# Tuning a nanobody against human STYX

The target is the tyrosine-protein phosphatase domain of human serine/threonine/tyrosine-interacting protein (STYX), a catalytically inactive phosphatase relative. The site is mostly helices and loops, with a hydrophobic patch bordered by charged residues.

Target sequence: EMQEILPGLFLGPYSSAMKSKLPVLQKHGITHIICIRQNIEANFIKPNFQQLFRYLVLDIADNPVENIIRFFPMTKEFIDGSLQMGGKVLVHGNAGISRSAAFVIAYIMETFGMKYRDAFAYVQERRFCINPNAGFVHQLQEYEAIYLA

Starting nanobody: QLQLVESGGGLVQAGGSMRLSCAASGSIDDFFAGWHRQAPGKQRELVAAILGSVTSYDDSVKGRFTISRDNTKNTVYLQMNSLKVEDTAVYYCARLALEGGRLRKYWGQGTQVTVSS

Modelled complex:
């Protein structure tokens, strides 16, 4: 199940973006989807609604050595653009625990000037299962210096 | 048109206290409020923020400053205690709300805080 983290920004698992969930996505007014998967997962994690929704598909492993910071400007721009036009964004990976959580946390950190600890607490209150891997946590903490400068 | 009005600034001695207010001129359905400051020759920096029930503070003010809000008055506050000369700056309130389904960011005009030694 997906949760609304900010007005118009949702975080959830791939199961919320499966073909059978189109009525649920439309009920919530989703217009944009960030799909975070490895290329080796492409056979079962699919951008099912490219004709209906704007997609951003990222090739990212749930691996502590994966560099995620390089994508934060792109996902920030994608989410901002949607929300400013009145759209709504779902960010998903596989289980909605690590990869997609990291990107939503990063968005909140930069958008609201929050440090990782506070942004994590805010997101966890709304989706309690989030648990970015240790490498992602380290990178999110490093990202503080980049957007705060 | 919606406006944010900061008040409560002025001159205060080091070690003193001051409370800033950020009142909205009309109804605002905001979910984020923050206090920023800009010292002469420096970039504007966020010092305190409130998002939902979560508060966040810059390390330089943690333990001394407290952000709060009163939704019945459409007002956000910054309580500043144990003030230091380094806190001297123009303080700006920012609030982020949905208006007609669109994300809007509002800024106040700023209020000067001067801390004398």
């Amino acid at each position: 199940e997906m949760q609304e983290i900010l007005p118009g920004l949702f975080l959830g698992p791939y199961s919320s973006a499966m073909k059978s969930k189109l009525p649920v996505l439309q009920k919530h007014g989703i217009t944009h989807i960030i799909c975070i998967r490895q290329n080796i997962e492409a056979n079962f994690i699919k951008p099912n609604f490219q004709q209906l929704f704007r997609y951003l598909v990222l090739d990212i492993a749930d691996n502590p050595v994966e560099n995620i910071i390089r994508f934060f400007p792109m996902t920030k721009e994608f989410i901002d653009g949607s929300l400013q036009m009145g759209g709504k964004v779902l960010v998903h990976g596989n289980a909605g625990i690590s990869r997609s959580a990291a990107f939503v946390i990063a968005y909140i950190m930069e958008t609201f000037g929050m440090k990782y600890r506070d942004a994590f607490a805010y997101v966890q209150e709304r989706r309690f299962c989030i648990n970015p891997n240790a490498g992602f946590v380290h990178q999110l903490q490093e990202y503080e210096a980049i957007y705060l400068a | 048109q919606l406006q944010l009005v900061e008040s409560g600034g002025g001159l205060v001695q080091a070690g003193g206290s001051m409370r800033l207010s950020c009142a909205a001129s009309g109804s605002i359905d905001d979910f984020f409020a923050g206090w920023h400051r800009q010292a002469p020759g420096k970039q504007r920096e966020l010092v305190a923020a409130i998002l939902g029930s979560v508060t966040s503070y810059d390390d330089s003010v943690k333990g001394r400053f407290t952000i709060s809000r009163d939704n019945t008055k459409n007002t956000v506050y910054l309580q500043m205690n144990s003030l230091k000369v380094e806190d001297t700056a123009v303080y700006y309130c920012a609030r982020l709300a949905l208006e007609g389904g669109r994300l809007r960011k509002y800024w106040g005009q700023g209020t000067q805080v001067t801390v004398s030694s």

Numbering is sequential along each chain and follows no antibody scheme. The structures and binding effects here are all model predictions, so experiments could disagree with them.

At the start, binder F31, F32, L51 and L96 gather around target F112, while CDR3 residues L98 and L103 rest on target P7 and L83, respectively. CDR2 also meets target M114, D118, Y122 and E125, and framework D59 forms a salt bridge with target K115.

## Step 1: G101->Q and R102->A

Together, these CDR3 mutations are predicted to be neutral, so the starting design stays. Binder R102 only grazes the target from L83 to G86, and alanine gives up that contact. Binder Q101 remains peripheral, like the glycine it replaces. Neither position appears to contribute much in this design.

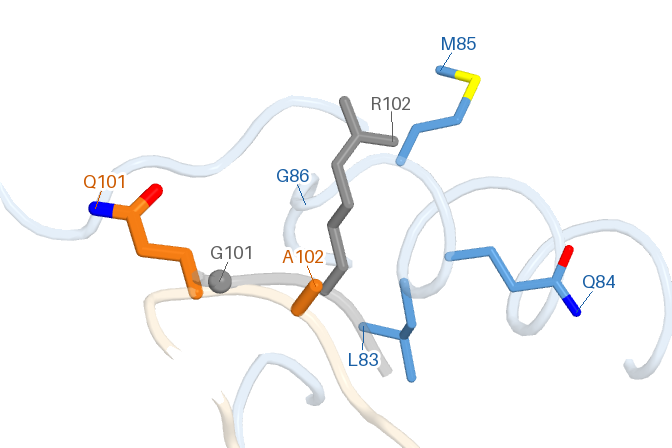
R102->A and G101->Q near target L83, Q84, M85 and G86, with old side chains gray, new ones orange and target residues blue. Each close-up shows one of several predicted models, with close polar atoms joined by dashes; the description keeps to bonds found in a majority of the models.

## Step 2: L51->F and Y57->R

This CDR2 pair is expected to reduce affinity sharply and is dropped. Binder L51 normally nestles among target L6, F112, M114 and Y122, whereas Y57 has no stable contact. The mutant cannot be placed reliably, so its contacts are unknown. Phenylalanine may be too bulky for the leucine's niche, but the arginine could also be responsible.

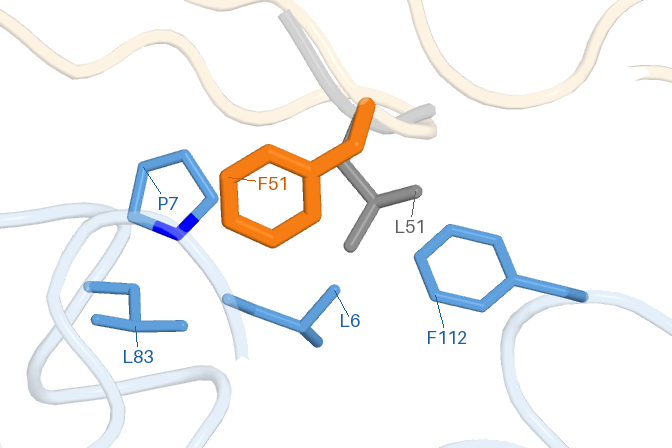
L51->F with target L6, P7, L83 and F112, the old binder superimposed on the new pose.

## Step 3: S53->G and L103->Y

A large gain in affinity is predicted, making this the best design so far. In CDR2, glycine gives up the serine's hydrogen bond to target E125. In CDR3, tyrosine keeps the leucine's contact with target L83, extends onto P7 and hydrogen bonds to the P7 backbone.

Binder S56 and R102 also gain hydrogen bonds to the target backbone at K115 and Q84, respectively. The tyrosine's reach and polar tip offer a plausible explanation, though glycine may help CDR2 settle, and this step cannot separate the two.

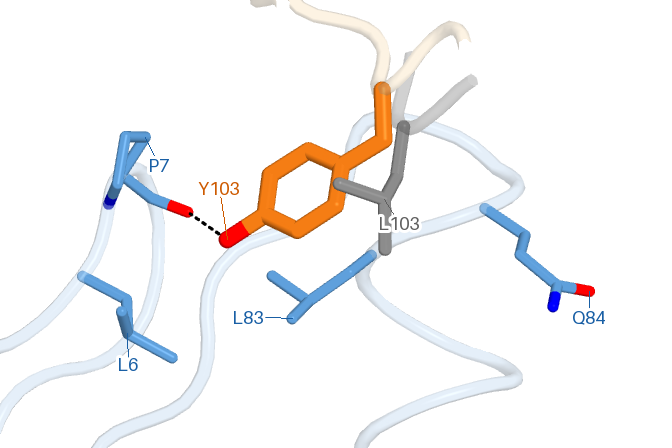
L103->Y beside target L6, P7, L83 and Q84.

## Step 4: G52->D, Y57->D and G101->Q

The combination is predicted to be deleterious and is not kept. All three original residues touch the target only lightly. Binder D52 now forms a salt bridge with target R126, D57 makes a salt bridge and a backbone hydrogen bond with target K115, and Q101 stays marginal.

These attractive contacts do not explain the loss. Possibly the new ion pairs fail to repay the cost of stripping water from the charges.

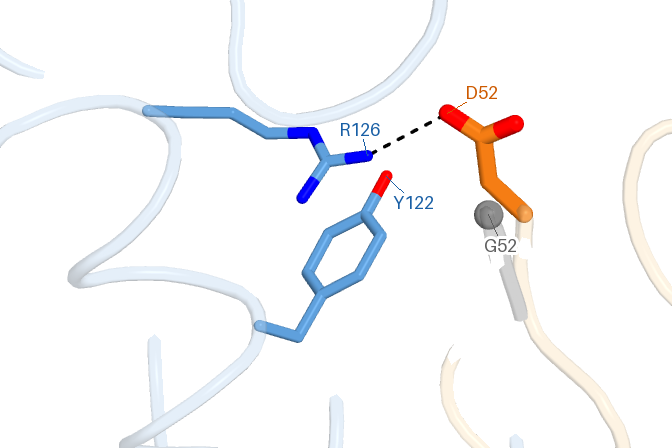
G52->D with target Y122 and R126.

## Step 5: Y57->W

On its own, this CDR2 mutation is expected to reduce affinity, so tyrosine stays. Binder Y57 brushes target K115 and D118, while tryptophan brushes only K115. Such light contacts explain little, but the larger ring finds no extra packing.

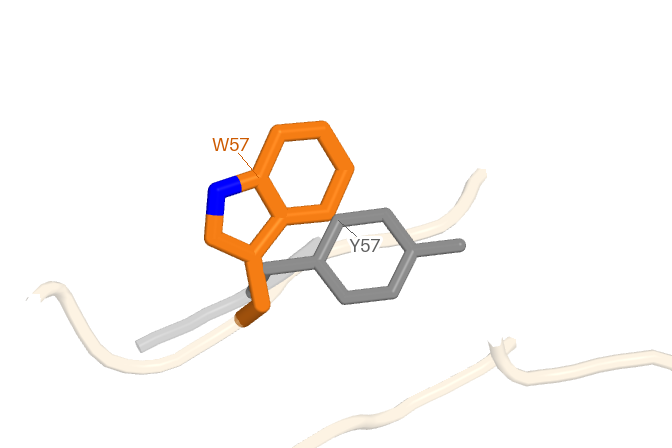
Y57->W, with no target residue near enough to be drawn.

## Step 6: L98->V

Shortening this CDR3 side chain is predicted to be beneficial, and V98 joins the best design so far. Both leucine and valine lie against target P7, so the contacts reveal no clear cause. Valine is beta-branched and less flexible, and may offer similar packing with less freedom lost on binding.

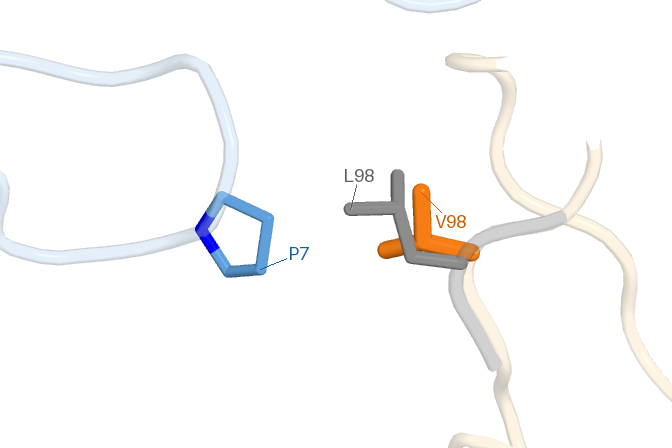
L98->V next to target P7.

## Step 7: E99->Q, Y103->L and K105->R

These CDR3 mutations are predicted to be strongly deleterious and are discarded. Binder L103 still meets target L83 and adds a backbone hydrogen bond there, but the tyrosine's packing and hydrogen bond at P7 disappear. Neighboring R102 loses its bonds to the backbone of target Q84 and M85.

Binder R105 gains a hydrogen bond to the target T111 backbone, and position 99 stays out of contact. Losing the tyrosine is a likely cause, although it is not isolated here.

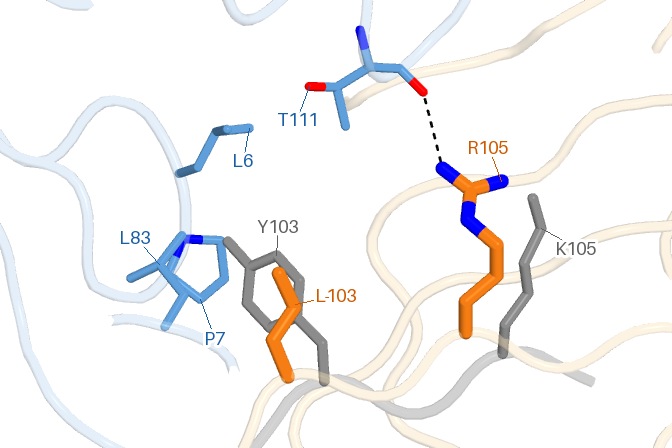
Y103->L and K105->R with target L6, P7, L83 and T111.

## Step 8: Y103->V

This single mutation is expected to reduce affinity greatly, and Y103 is retained. Valine only skims target P7, with no hydrogen bond to it and no packing against L83. Farther away, binder L46 loses target G113, and binder S56 loses its bond to the target K115 backbone.

Here position 103 alone accounts for the result. A short aliphatic side chain apparently cannot span the gap between target P7 and L83.

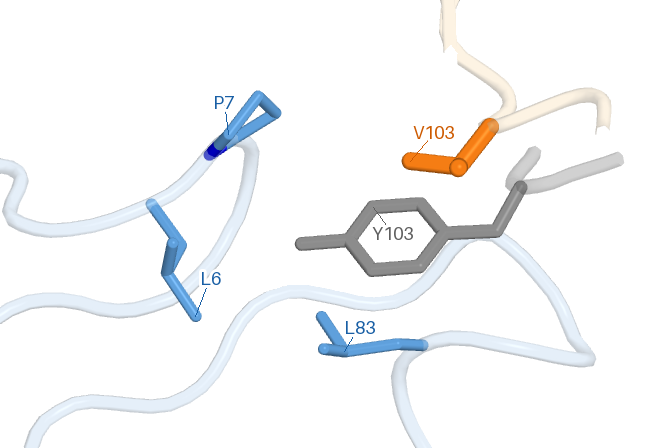
Y103->V with target L6, P7 and L83.

## Step 9: L96->M, G100->D and R104->K

The prediction for this CDR3 trio is slightly beneficial, and all three mutations carry forward. Methionine lies against target F112 as leucine did, while binder positions 100 and 104 have no lasting contact before or after. A flexible methionine might fit the ring a little better, but the small gain cannot be assigned to any one mutation.

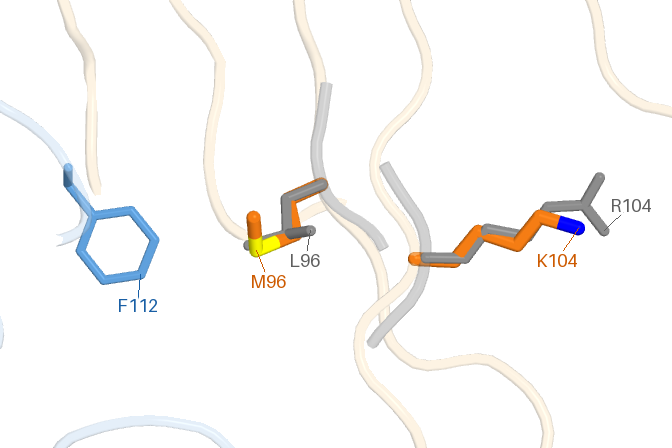
L96->M and R104->K, shown with target F112.

## Step 10: S56->Q, V98->Y and Y103->L

Affinity is expected to fall steeply, so the step 9 design stands. Binder S56 hydrogen bonds to target D118 and the K115 backbone, whereas the longer glutamine bonds to the D118 backbone instead. Binder Y98 still meets target P7, but L103 leaves P7 and L83 for F112.

The whole pose shifts, and binder L46, L51 and V54 each lose some packing. The damage may therefore be spread across the interface.

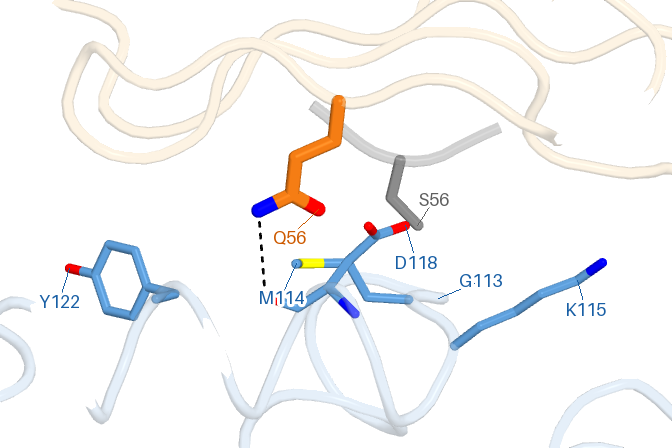
S56->Q among target G113, M114, K115, D118 and Y122.

## Step 11: F31->I and Y103->L

Replacing these two aromatics is predicted to be deleterious, and neither mutation is kept. In CDR1, isoleucine holds on to target P7 but loses the phenylalanine's contact with F112. Binder L103 gives up target P7 and L83 and merely grazes F112. Both changes thin the coverage of the hydrophobic patch, so the cost of I31 alone is unknown.

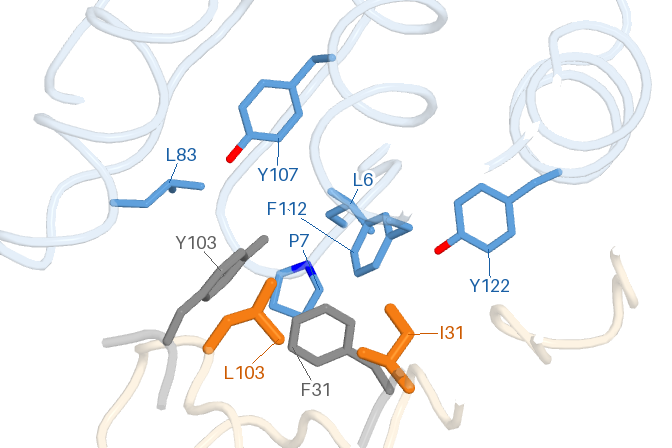
F31->I and Y103->L with target L6, P7, L83, Y107, F112 and Y122.

## Step 12: Y103->W

This swap is predicted to be neutral, leaving tyrosine in the best design so far. Tryptophan preserves the hydrogen bond to the target P7 backbone and the contact with L83, and trades packing on P7 for target L6, Y107 and F112. This suggests that a large ring with a hydrogen bond donor suits the position, and that touching more residues need not add anything.

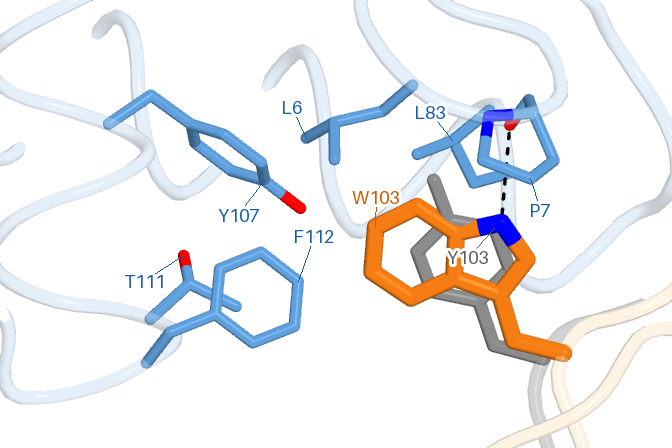
Y103->W with target L6, P7, L83, Y107, T111 and F112.

## Step 13: D29->S, G101->D and Y103->R

These mutations are expected to reduce affinity and are set aside. Binder R103 exchanges the tyrosine's contacts at target P7 and L83 for a salt bridge with D80 and a hydrogen bond to Y107. Binder position 29 stays off the interface, and 101 stays at its fringe. The polar contacts may not fully replace the ring's packing, though either of the other mutations could contribute.

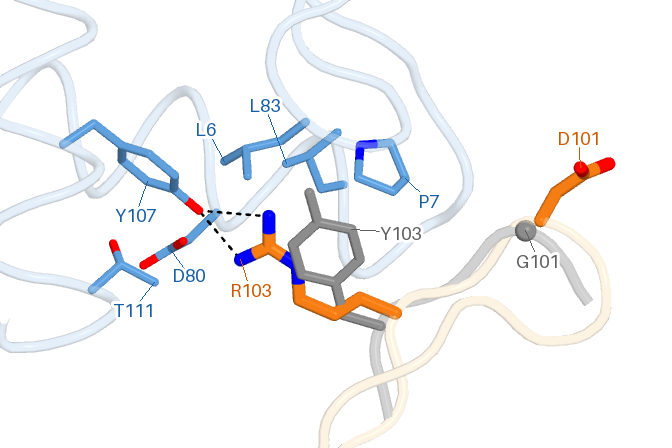
Y103->R and G101->D with target L6, P7, D80, L83, Y107 and T111.

## Step 14: I28->F, F32->Y and Y103->R

The predicted net effect is neutral, so the best design so far is unchanged. Binder R103 again engages target D80 and Y107, now also lying against Y107 and forming a backbone hydrogen bond with L83. In CDR1, Y32 keeps its contact with target F112 and adds a bond to that residue's backbone, while position 28 makes no stable contact.

These additions may offset the loss of Y103, but arginine alone is not shown to equal tyrosine.

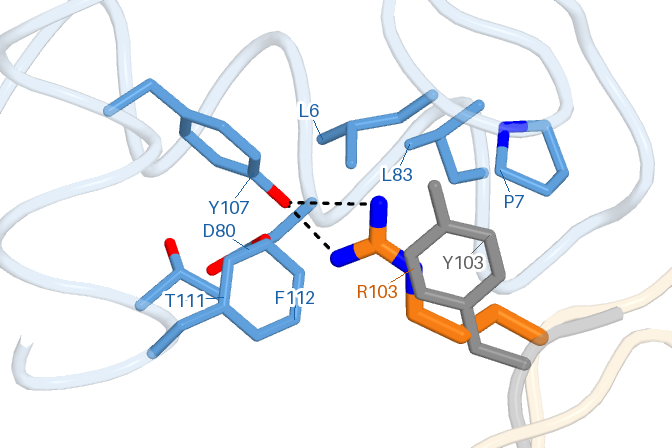
Y103->R with target L6, P7, D80, L83, Y107, T111 and F112.

## The final design and what this target wants

The overall best is the step 9 design, carrying S53->G, L96->M, L98->V, G100->D, L103->Y and R104->K. It is predicted to bind far better than the start, and its interface is modelled with confidence.

Final nanobody: QLQLVESGGGLVQAGGSMRLSCAASGSIDDFFAGWHRQAPGKQRELVAAILGGVTSYDDSVKGRFTISRDNTKNTVYLQMNSLKVEDTAVYYCARMAVEDGRYKKYWGQGTQVTVSS

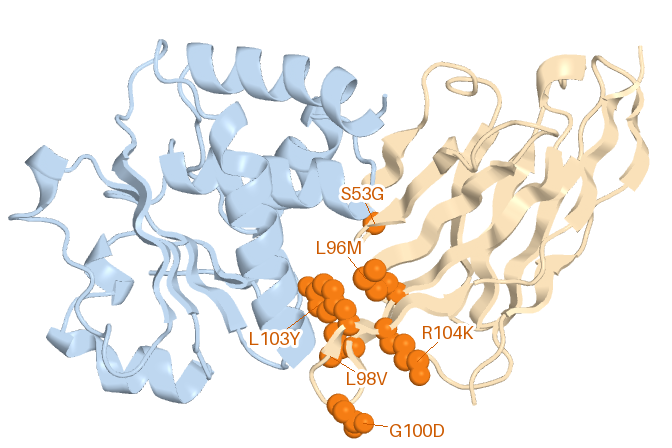
The whole final complex, with the target pale blue, the binder pale orange and side chains that differ from the start as orange spheres.

The predictions favor hydrophobic coverage of target F112 by binder F31, F32, L51 and M96, with L51 and V54 extending over target M114 and Y122. A small polar side chain at binder 56 bonds to target D118 and the K115 backbone, while binder D59 pairs with K115. These roles rest mainly on modelled contacts, since none of these positions is mutated alone.

The clearest preference is at binder 103, for a large aromatic that reaches target L83 and donates a hydrogen bond to the P7 backbone, as tyrosine and tryptophan both do. Valine is favored over leucine at binder 98, and tyrosine over tryptophan at 57. The predictions argue against aliphatic residues such as valine or leucine at 103. With less certainty, they also discourage extra bulk at 51 or 56 and added charges at 52 or 57, even where new salt bridges form.